Antibody replacements at the interface with a Paenibacillus MrpR domain protein

The target is the MrpR N-terminal core-binding domain-containing protein from Paenibacillus.

Target sequence (residues cited without a prefix): MYNVNRKLQFLEDVDDEARPTFERVFDKAKEMESEFGKDLADCSLDELIAVFHHVAPEFTRTAIRNKESIEKYIDWCTEQGYRNEPNPLRECDEEWCYQFVTST

Starting antibody Fv (heavy chain H: and light chain L:, each numbered sequentially): VH: EVQLLESGGDLIQPGGSLRLSCAASGVIVSKNAMSWVRQAPGKGLEWVSIILRSGSTEYADSVKGRFTISRDNSKNTLYLQMHSLRAEDTAVYYCARVGSQHTRGVWGKGTTVTVSS VL: DIVMTQSPSFLSASVGDRVTITCRASQGIFEDLAWYQQKPGKAPKLLIQAASSLQSGVPSRFSGSGSGTEFTLTISSLQPEDFATYYCQQLFDTAPTFGQGTKVEIK

In silico complex, binder last:
């Protein structure tokens, strides 16, 4: 997992009810961070697409929640000054997330 | 061929405990979202509980705190541990692999639980 | 939890009739909906998944449509073996709830 302390700081800033969702997504995505050699916040849209396929959500609501979670982390990183580029997930809507729901 | 075979249904008194089993073949329990669904006599289908591939669980409000879904991956078996049973828990209990856009749902034959004083 | 409401609860029909059953979700569920047929003493049988995908071995007189909050199951020409209870189920989230059922009876 890349930038563990940064992610821990982010997790302290989110609502207690939402925190387990972010923790799960970060844990499931960490193998892809290792593969790409970078934090999720530095991934391109194509790399984030690969992350969402790797996380392999079973339900559409989960796929949407995964995208929203990473989108919020990227926005938070921008607010903290860790990055300056536009959020690559900004134009991706809920219907776009449907593609990541996987079979076993 | 995918098969789900429930067992452990019985006649039991209110307040009692019972464990249901679902033996799976042709599907790997740990690699699927698995659920329990029940049907009271003359009533509709009611979702009871789900266990996800990750091991995360969810329960219907009517059974929270009394029922526990679990699995034994070495036996490829799903379980429902039931405590503090009530008359309204009387039903046929089905084991199911939960379907999605990309995964065909599969159901067992059911096992009957009767809670009667 | 997402509430699934079927209508009608009961339907009386003759062989050869066109039958339509509706299912309404309390919030958008995209196309994450399944239809089941159940005969007395039997487990439910999956007919349609993903709102409109007919399952292998299910007669082509069955069809499903809809997205979002409103869905229909249609039987184009009712056969004697189609007298049963039909259920919808949402598969959008981790609490995959059912409609209350529609019993189709012979007229």
């Amino acid at each position: 997992m890349y930038n563990v302390n940064r992610k821990l700081q982010f997790l302290e800033d989110v609502d207690d009810e939402a925190r387990p969702t972010f923790e799960r997504v970060f844990d499931k995505a960490k193998e892809m961070e290792s593969e790409f050699g970078k934090d999720l916040a530095d991934c391109s849209l194509d790399e984030l697409i690969a992350v969402f396929h790797h996380v392999a959500p079973e339900f559409t609501r989960t796929a949407i929640r995964n995208k929203e979670s990473i989108e919020k982390y990227i926005d938070w990183c921008t607010e903290q000054g860790y990055r300056n580029e536009p959020n690559p997930l900004r134009e991706c809507d809920e219907e776009w997330c449907y593609q990541f729901v996987t079979s076993t | 061929e995918v098969q789900l075979l429930e067992s452990g249904g019985d006649l039991i008194q209110p307040g009692g405990s019972l464990r249901l089993s679902c033996a799976a073949s042709g599907v790997i329990v740990s690699k699927n979202a698995m659920s329990w669904v029940r049907q009271a006599p003359g009533k509709g289908l009611e979702w009871v509980s789900i266990i996800l591939r990750s091991g995360s669980t969810e329960y219907a409000d009517s059974v929270k705190g009394r029922f526990t879904i679990s699995r034994d991956n070495s036996k490829n078996t799903l379980y429902l541990q039931m405590h503090s049973l009530r008359a309204e828990d009387t039903a046929v209990y089905y084991c199911a692999r939960v379907g999605s856009q990309h995964t065909r749902g599969v159901w067992g034959k059911g096992t009957t639980v009767t809670v009667s004083s | 939890d997402i509430v699934m409401t079927q209508s009608p609860s009961f339907l009386s029909a003759s062989v050869g009739d066109r039958v339509t059953i509706t299912c309404r979700a309390s919030q958008g569920i995209f196309e994450d909906l399944a239809w089941y047929q159940q005969k007395p003493g039997k487990a439910p049988k999956l007919l349609i998944q993903a709102a409109s995908s007919l399952q292998s071995g299910v007669p082509s007189r069955f069809s499903g449509s809809g997205s979002g909050t409103e869905f229909t199951l249609t039987i184009s020409s009712l056969q004697p073996e189609d007298f049963a209870t039909y259920y919808c189920q949402q598969l959008f989230d981790t609490a995959p709830t059912f409609g209350q059922g529609t019993k189709v009876e012979i007229k």

All structures and binding effects here are calculated, and only experiments could confirm them.

1. Q: The starting design is the first reference. H:Arg53 forms a salt bridge with target Glu58 and a hydrogen bond to the Ala56 backbone, L:Leu91 grazes Phe59, and L:Phe92 lies against Thr60, Arg61 and Ile64. What follows from H:Arg53 to Leu, L:Leu91 to Gln and L:Phe92 to Met?

A: Predicted binding is much weaker. The mutant cannot be placed reliably, so its contacts are unknown. Losing a charge pair and an aromatic ring could both matter, but no single replacement can be blamed.

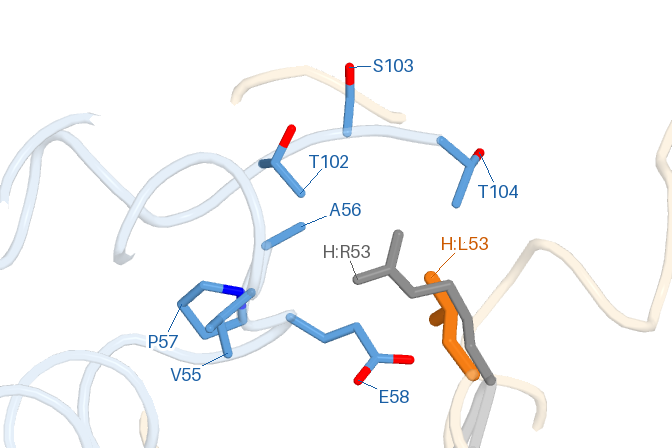
H:Arg53 to Leu is overlaid on the reference pose near Ala56 and Glu58, with the old side chain gray, the new one orange and target residues blue. Only one of the repeated predictions is pictured each time, with dashes for its possible hydrogen bonds; the description keeps to bonds found in a majority of the models.

2. Q: L:Glu31 makes only glancing contact with Tyr98. What does L:Glu31 to Arg do?

A: It is predicted to strengthen binding, and this mutant becomes the reference. L:Arg31 forms a salt bridge with Glu95, while several contacts shift elsewhere. Exchanging a negative charge for a positive one beside an acidic stretch of helix probably explains the gain.

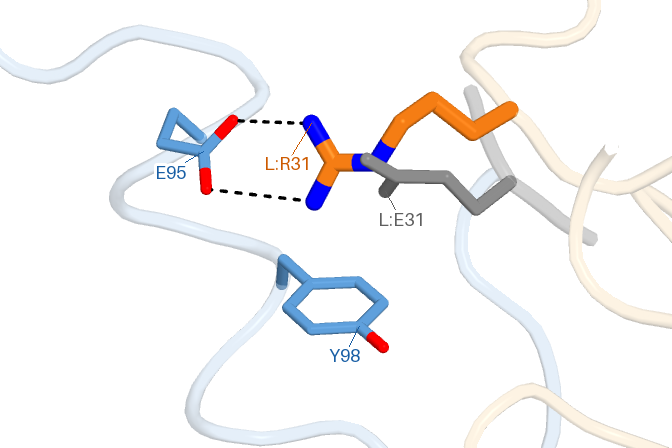
L:Glu31 to Arg is shown with target Glu95 and Tyr98.

3. Q: H:Thr103 hydrogen-bonds to Thr104, and L:Thr94 rests on Phe59. How do H:Thr103 to Ile and L:Thr94 to Pro fare together?

A: The pair is predicted to be tolerated, with little change, so the reference stays. H:Ile103 only brushes Thr104, while L:Pro94 still meets Phe59. Neither threonine hydroxyl appears essential.

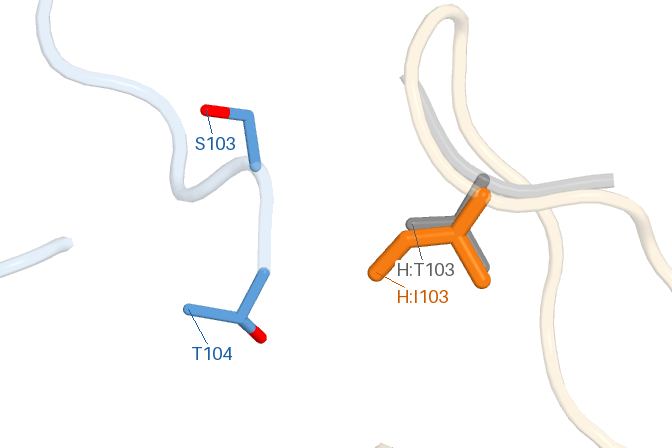
H:Thr103 to Ile is shown with target Ser103 and Thr104.

4. Q: L:Gln27 hydrogen-bonds to Arg61, and L:Phe92 covers Thr60, Arg61 and Ile64. What is expected of L:Gln27 to Glu with L:Phe92 to Arg?

A: The calculation strongly disfavors this mutant. L:Glu27 forms a salt bridge with Arg61, as does L:Arg92 with Glu94. However, L:Arg92 also brings positive charge close to Arg61 and gives up packing against Thr60 and Ile64. These costs may outweigh the new charge pairs, though the replacements are not tested separately.

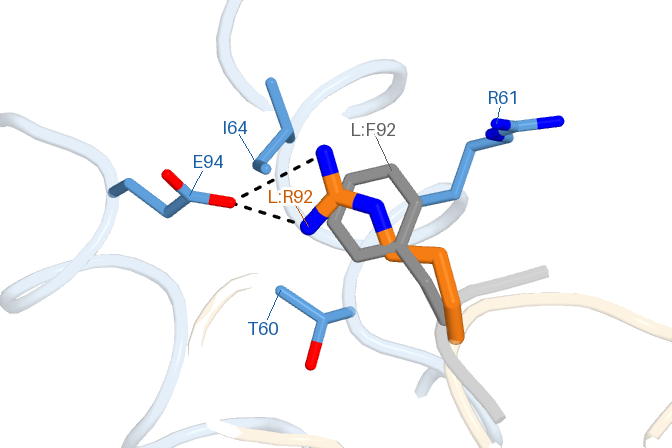
L:Phe92 to Arg is shown with target Thr60, Arg61, Ile64 and Glu94.

5. Q: Besides covering Thr60, Arg61 and Ile64, L:Phe92 shares a backbone hydrogen bond with Arg61. What about L:Phe92 to Tyr?

A: Predicted binding is essentially unchanged, and the reference keeps Phe. Tyrosine preserves these contacts and adds a hydrogen bond to Glu94. The ring seems to do the useful work, while the added bond may merely repay the cost of displacing water.

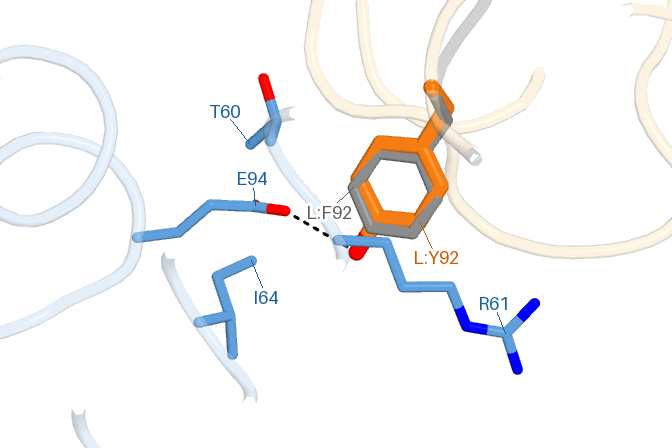
L:Phe92 to Tyr is shown with target Thr60, Arg61, Ile64 and Glu94.

6. Q: L:Phe30 touches Thr60, Glu94, Glu95 and Tyr98. What is the effect of L:Phe30 to Val?

A: The replacement is expected to reduce affinity, and the reference stands. Of those partners, L:Val30 reaches only Tyr98. Its neighbors L:Arg31 and L:Asp32 gain contacts with Tyr98, but in this background they apparently cannot make up for the ring.

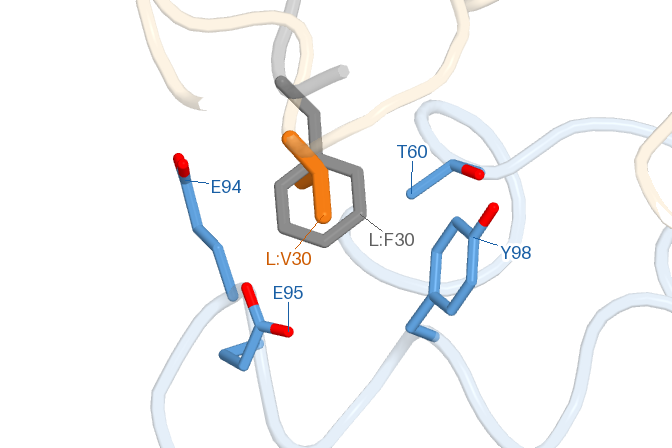
L:Phe30 to Val is shown with target Thr60, Glu94, Glu95 and Tyr98.

7. Q: H:Ser100 scarcely reaches Thr102, L:Asp32 hydrogen-bonds to Thr60, and L:Thr94 rests on Phe59. What comes of H:Ser100 to Asn, L:Asp32 to Asn and L:Thr94 to Pro?

A: The calculation favors this mutant, and all three replacements enter the reference. H:Asn100 hydrogen-bonds to the backbones of Glu58 and Thr102 and touches Val101. L:Asn32 keeps the Thr60 bond and lies against Tyr98, while L:Pro94 stays on Phe59. Nearby, H:Gln101 and H:His102 gain bonds to the backbones of Tyr98 and Gln99, respectively. An amide bridging two target loops may help, as may removing negative charge near the acidic helix, but the contributions cannot be separated.

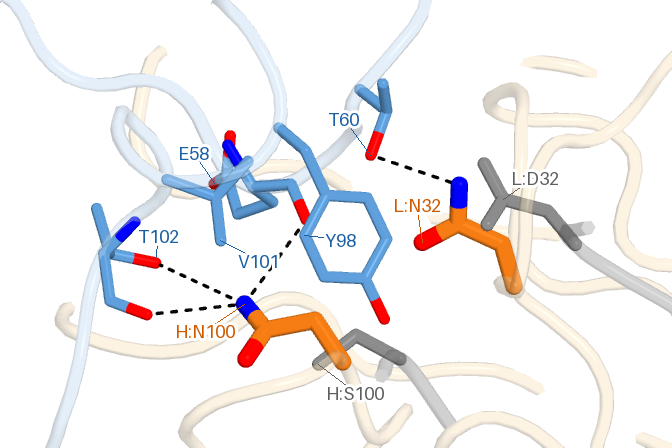
H:Ser100 to Asn and L:Asp32 to Asn are shown with target Glu58, Thr60, Tyr98, Val101 and Thr102.

8. Q: L:Asn32 bonds to Thr60 and lies against Tyr98. How does L:Asn32 to Trp compare?

A: It is predicted to weaken binding greatly. L:Trp32 retains both partners, but H:Asn100 loses its packing against Val101 and H:Gln101 its packing against Tyr98. Although other contacts appear, the bulky indole probably disturbs the fit of the neighboring CDR-H3 loop.

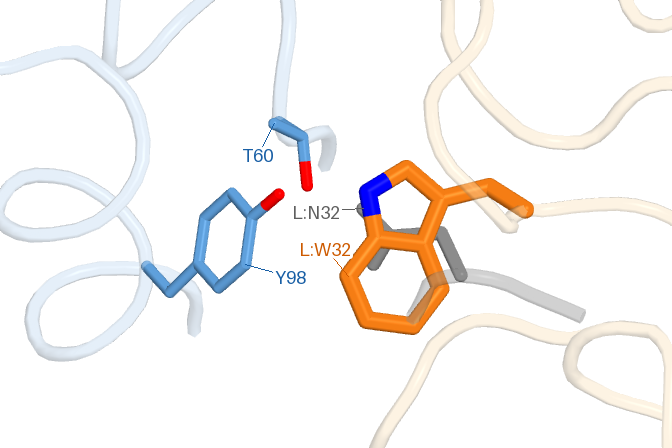
L:Asn32 to Trp is shown with target Thr60 and Tyr98.

9. Q: H:Leu52 touches Glu58 and Phe59, H:Arg53 engages Ala56, Glu58 and Thr102, and H:Gln101 bonds to Thr60 and the Tyr98 backbone. What results from H:Leu52 to His, H:Arg53 to Asn and H:Gln101 to Asp?

A: The combination is predicted to be severely damaging. H:His52 keeps only Phe59, H:Asn53 bonds to Glu58 without a salt bridge, and H:Asp101 touches only Ser103. The shorter side chains at H:53 and H:101 plausibly fail to sustain the polar network, though each replacement's share is unknown.

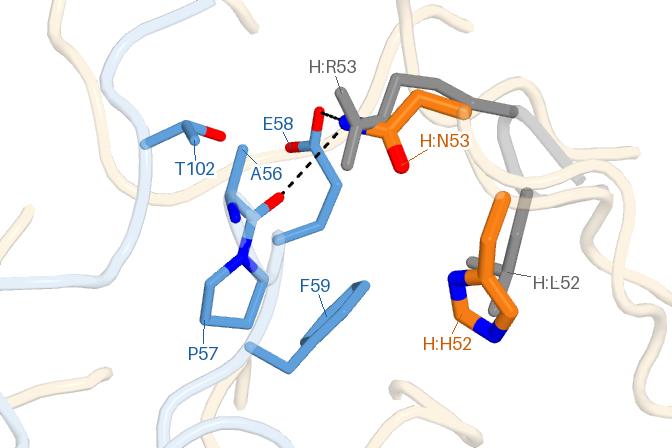
H:Arg53 to Asn and H:Leu52 to His are shown with target Ala56, Glu58, Phe59 and Thr102.

10. Q: H:Thr103 now bonds to the Thr102 backbone and touches Thr104, while L:Phe30 meets Ile64, Glu94, Glu95 and Tyr98. What do H:Thr103 to Ile and L:Phe30 to Val do together?

A: Predicted binding is stronger, making this mutant the reference. H:Ile103 settles against Thr102 and Ser103, and L:Val30 against Glu94 and Tyr98. Earlier, the isoleucine belonged to a neutral pair and the valine was disfavored alone. The replacements from mutant 7 may have changed how these loops sit, but the contacts do not fully explain the reversal.

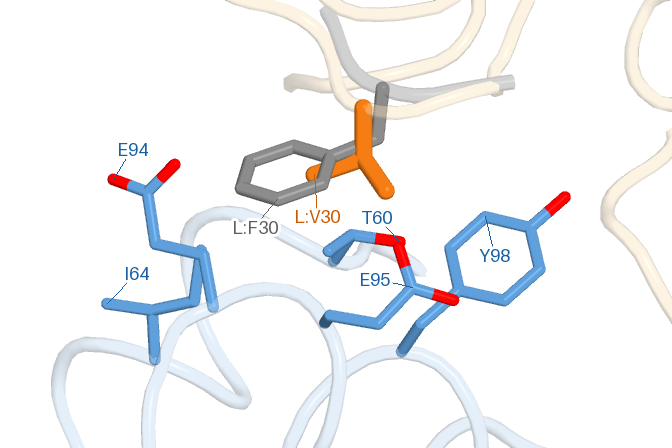
L:Phe30 to Val is shown with target Ile64, Glu94, Glu95 and Tyr98.

11. Q: L:Asp93 lies against Arg61 and forms a salt bridge with it. What happens with L:Asp93 to Trp?

A: Affinity is expected to fall sharply. L:Trp93 still touches Arg61 but cannot pair with its charge, which suggests that the carboxylate matters more here than side-chain surface.

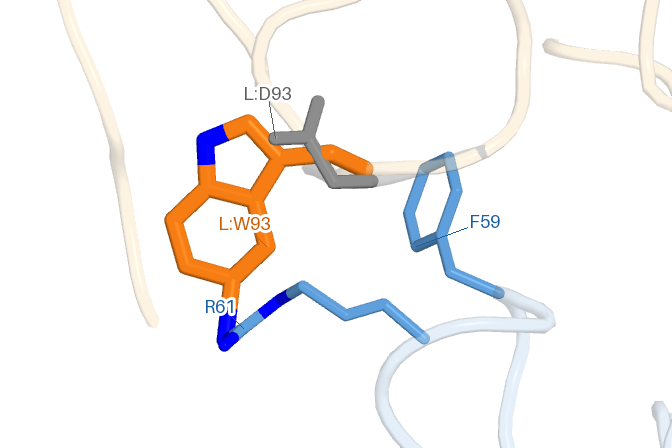
L:Asp93 to Trp is shown with target Phe59 and Arg61.

12. Q: H:Asn100 hydrogen-bonds to Glu58 and Thr102, and H:Gln101 to Thr60 and Tyr98. How do H:Asn100 to Thr and H:Gln101 to Pro fare?

A: This mutant is heavily disfavored by the calculation. H:Thr100 hardly reaches the target, and H:Pro101 rests on Tyr98 and Val101 without hydrogen bonds. Losing both amides is a likely cause, and proline may also constrain the loop unfavorably.

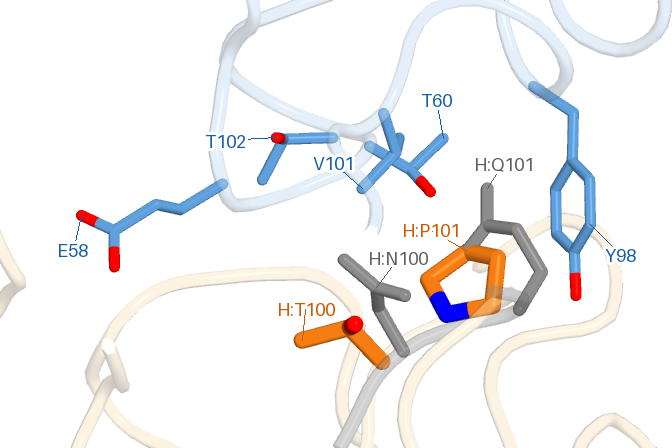
H:Asn100 to Thr and H:Gln101 to Pro are shown with target Glu58, Thr60, Tyr98, Val101 and Thr102.

13. Q: H:Ala33 touches Glu58 and Phe59, L:Asn32 engages Thr60 and Tyr98, and L:Pro94 rests on Phe59. What follows from H:Ala33 to Pro, L:Asn32 to Asp and L:Pro94 to Ser?

A: Predicted binding is weaker. Both light-chain positions keep their contacts, but H:Pro33 leaves Phe59 and H:Asn100 loses hydrogen bonds to Glu58 and Thr102. A poorer fit around Glu58 and Phe59, or the restored negative charge, could be responsible.

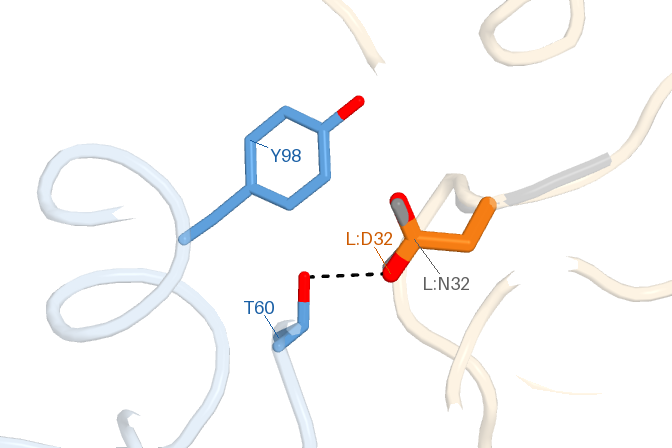
L:Asn32 to Asp is shown with target Thr60 and Tyr98.

14. Q: L:Arg31 forms a salt bridge with Glu95 and also contacts Tyr98. What does L:Arg31 to Tyr do?

A: It is predicted to be tolerated, with no clear gain or loss, so the reference keeps Arg. L:Tyr31 hydrogen-bonds to Glu95 and lies against both Glu95 and Tyr98. Positive charge thus seems optional, and part of the gain in mutant 2 may have come from removing the glutamate.

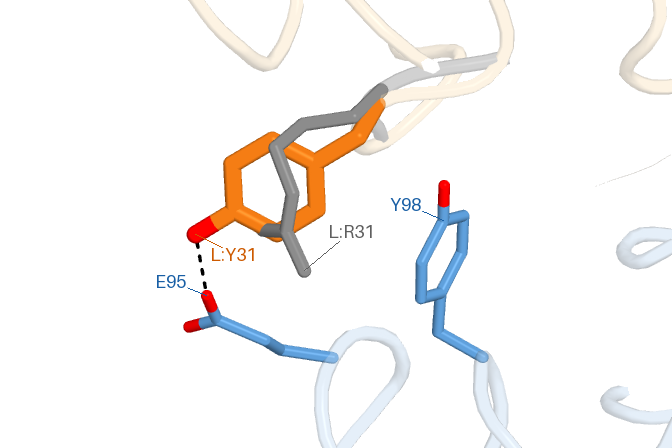
L:Arg31 to Tyr is shown with target Glu95 and Tyr98.

15. Q: L:Leu91 grazes Phe59, L:Phe92 covers Thr60, Arg61 and Ile64, and L:Pro94 rests on Phe59. What is expected of L:Leu91 to Met, L:Phe92 to Glu and L:Pro94 to Ser?

A: Together they are predicted to weaken binding greatly, and no dependable model of the complex emerges. Every mutant lacking an aromatic ring at L:92 fares very poorly, which suggests the ring matters, although each carries other replacements too.

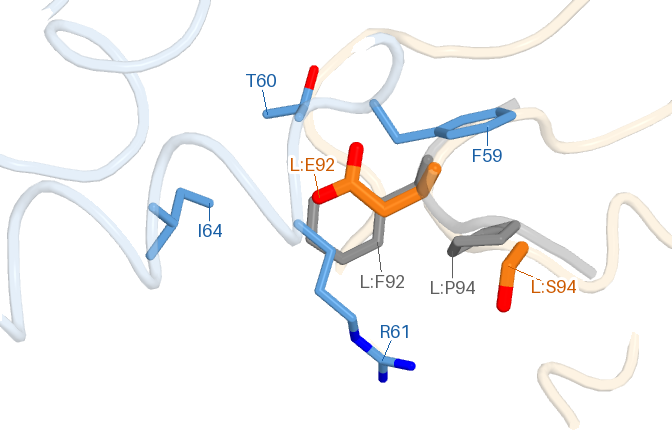
L:Phe92 to Glu and L:Pro94 to Ser are overlaid on the reference pose near target Phe59, Thr60, Arg61 and Ile64.

The best design overall is mutant 10, with much stronger predicted binding than the start and a confidently modelled interface. It carries H:Ser100 to Asn, H:Thr103 to Ile, L:Phe30 to Val, L:Glu31 to Arg, L:Asp32 to Asn and L:Thr94 to Pro.

Final sequence: VH: EVQLLESGGDLIQPGGSLRLSCAASGVIVSKNAMSWVRQAPGKGLEWVSIILRSGSTEYADSVKGRFTISRDNSKNTLYLQMHSLRAEDTAVYYCARVGNQHIRGVWGKGTTVTVSS VL: DIVMTQSPSFLSASVGDRVTITCRASQGIVRNLAWYQQKPGKAPKLLIQAASSLQSGVPSRFSGSGSGTEFTLTISSLQPEDFATYYCQQLFDPAPTFGQGTKVEIK

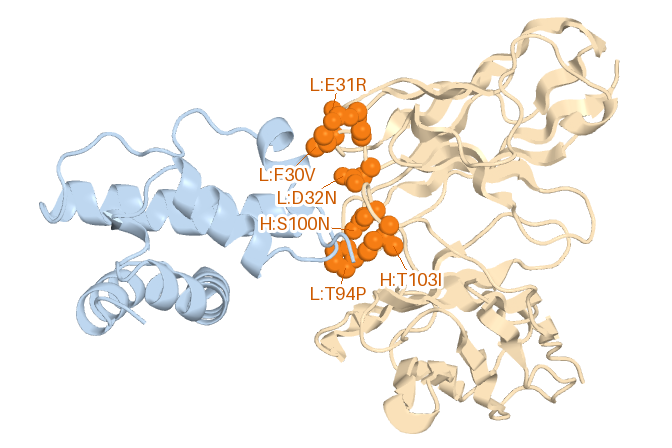
The whole final complex is shown with the target pale blue, the binder pale orange and side chains that differ from the start as orange spheres.

The predictions favor a binder that surrounds target Phe59 with nonpolar side chains (H:Ala33, H:Ile50, H:Leu52, H:Val98 and L:Pro94) and complements the charges on either side, with H:Arg53 facing Glu58 and L:Asp93 facing Arg61. They favor Phe or Tyr at L:92, over Thr60, Arg61 and Ile64. Amides at H:100, H:101 and L:32 suit Thr60 and the target backbone at Glu58, Tyr98 and Thr102, while either Arg or Tyr at L:31 suits Glu95. L:Val30 is favored only in the later background, together with H:Ile103.

The calculations argue against Trp at L:32 or L:93 and against Glu at L:31. They also disfavor combinations that remove H:Arg53, the CDR-H3 amides or the ring at L:92, even where giving up that ring comes with new salt bridges.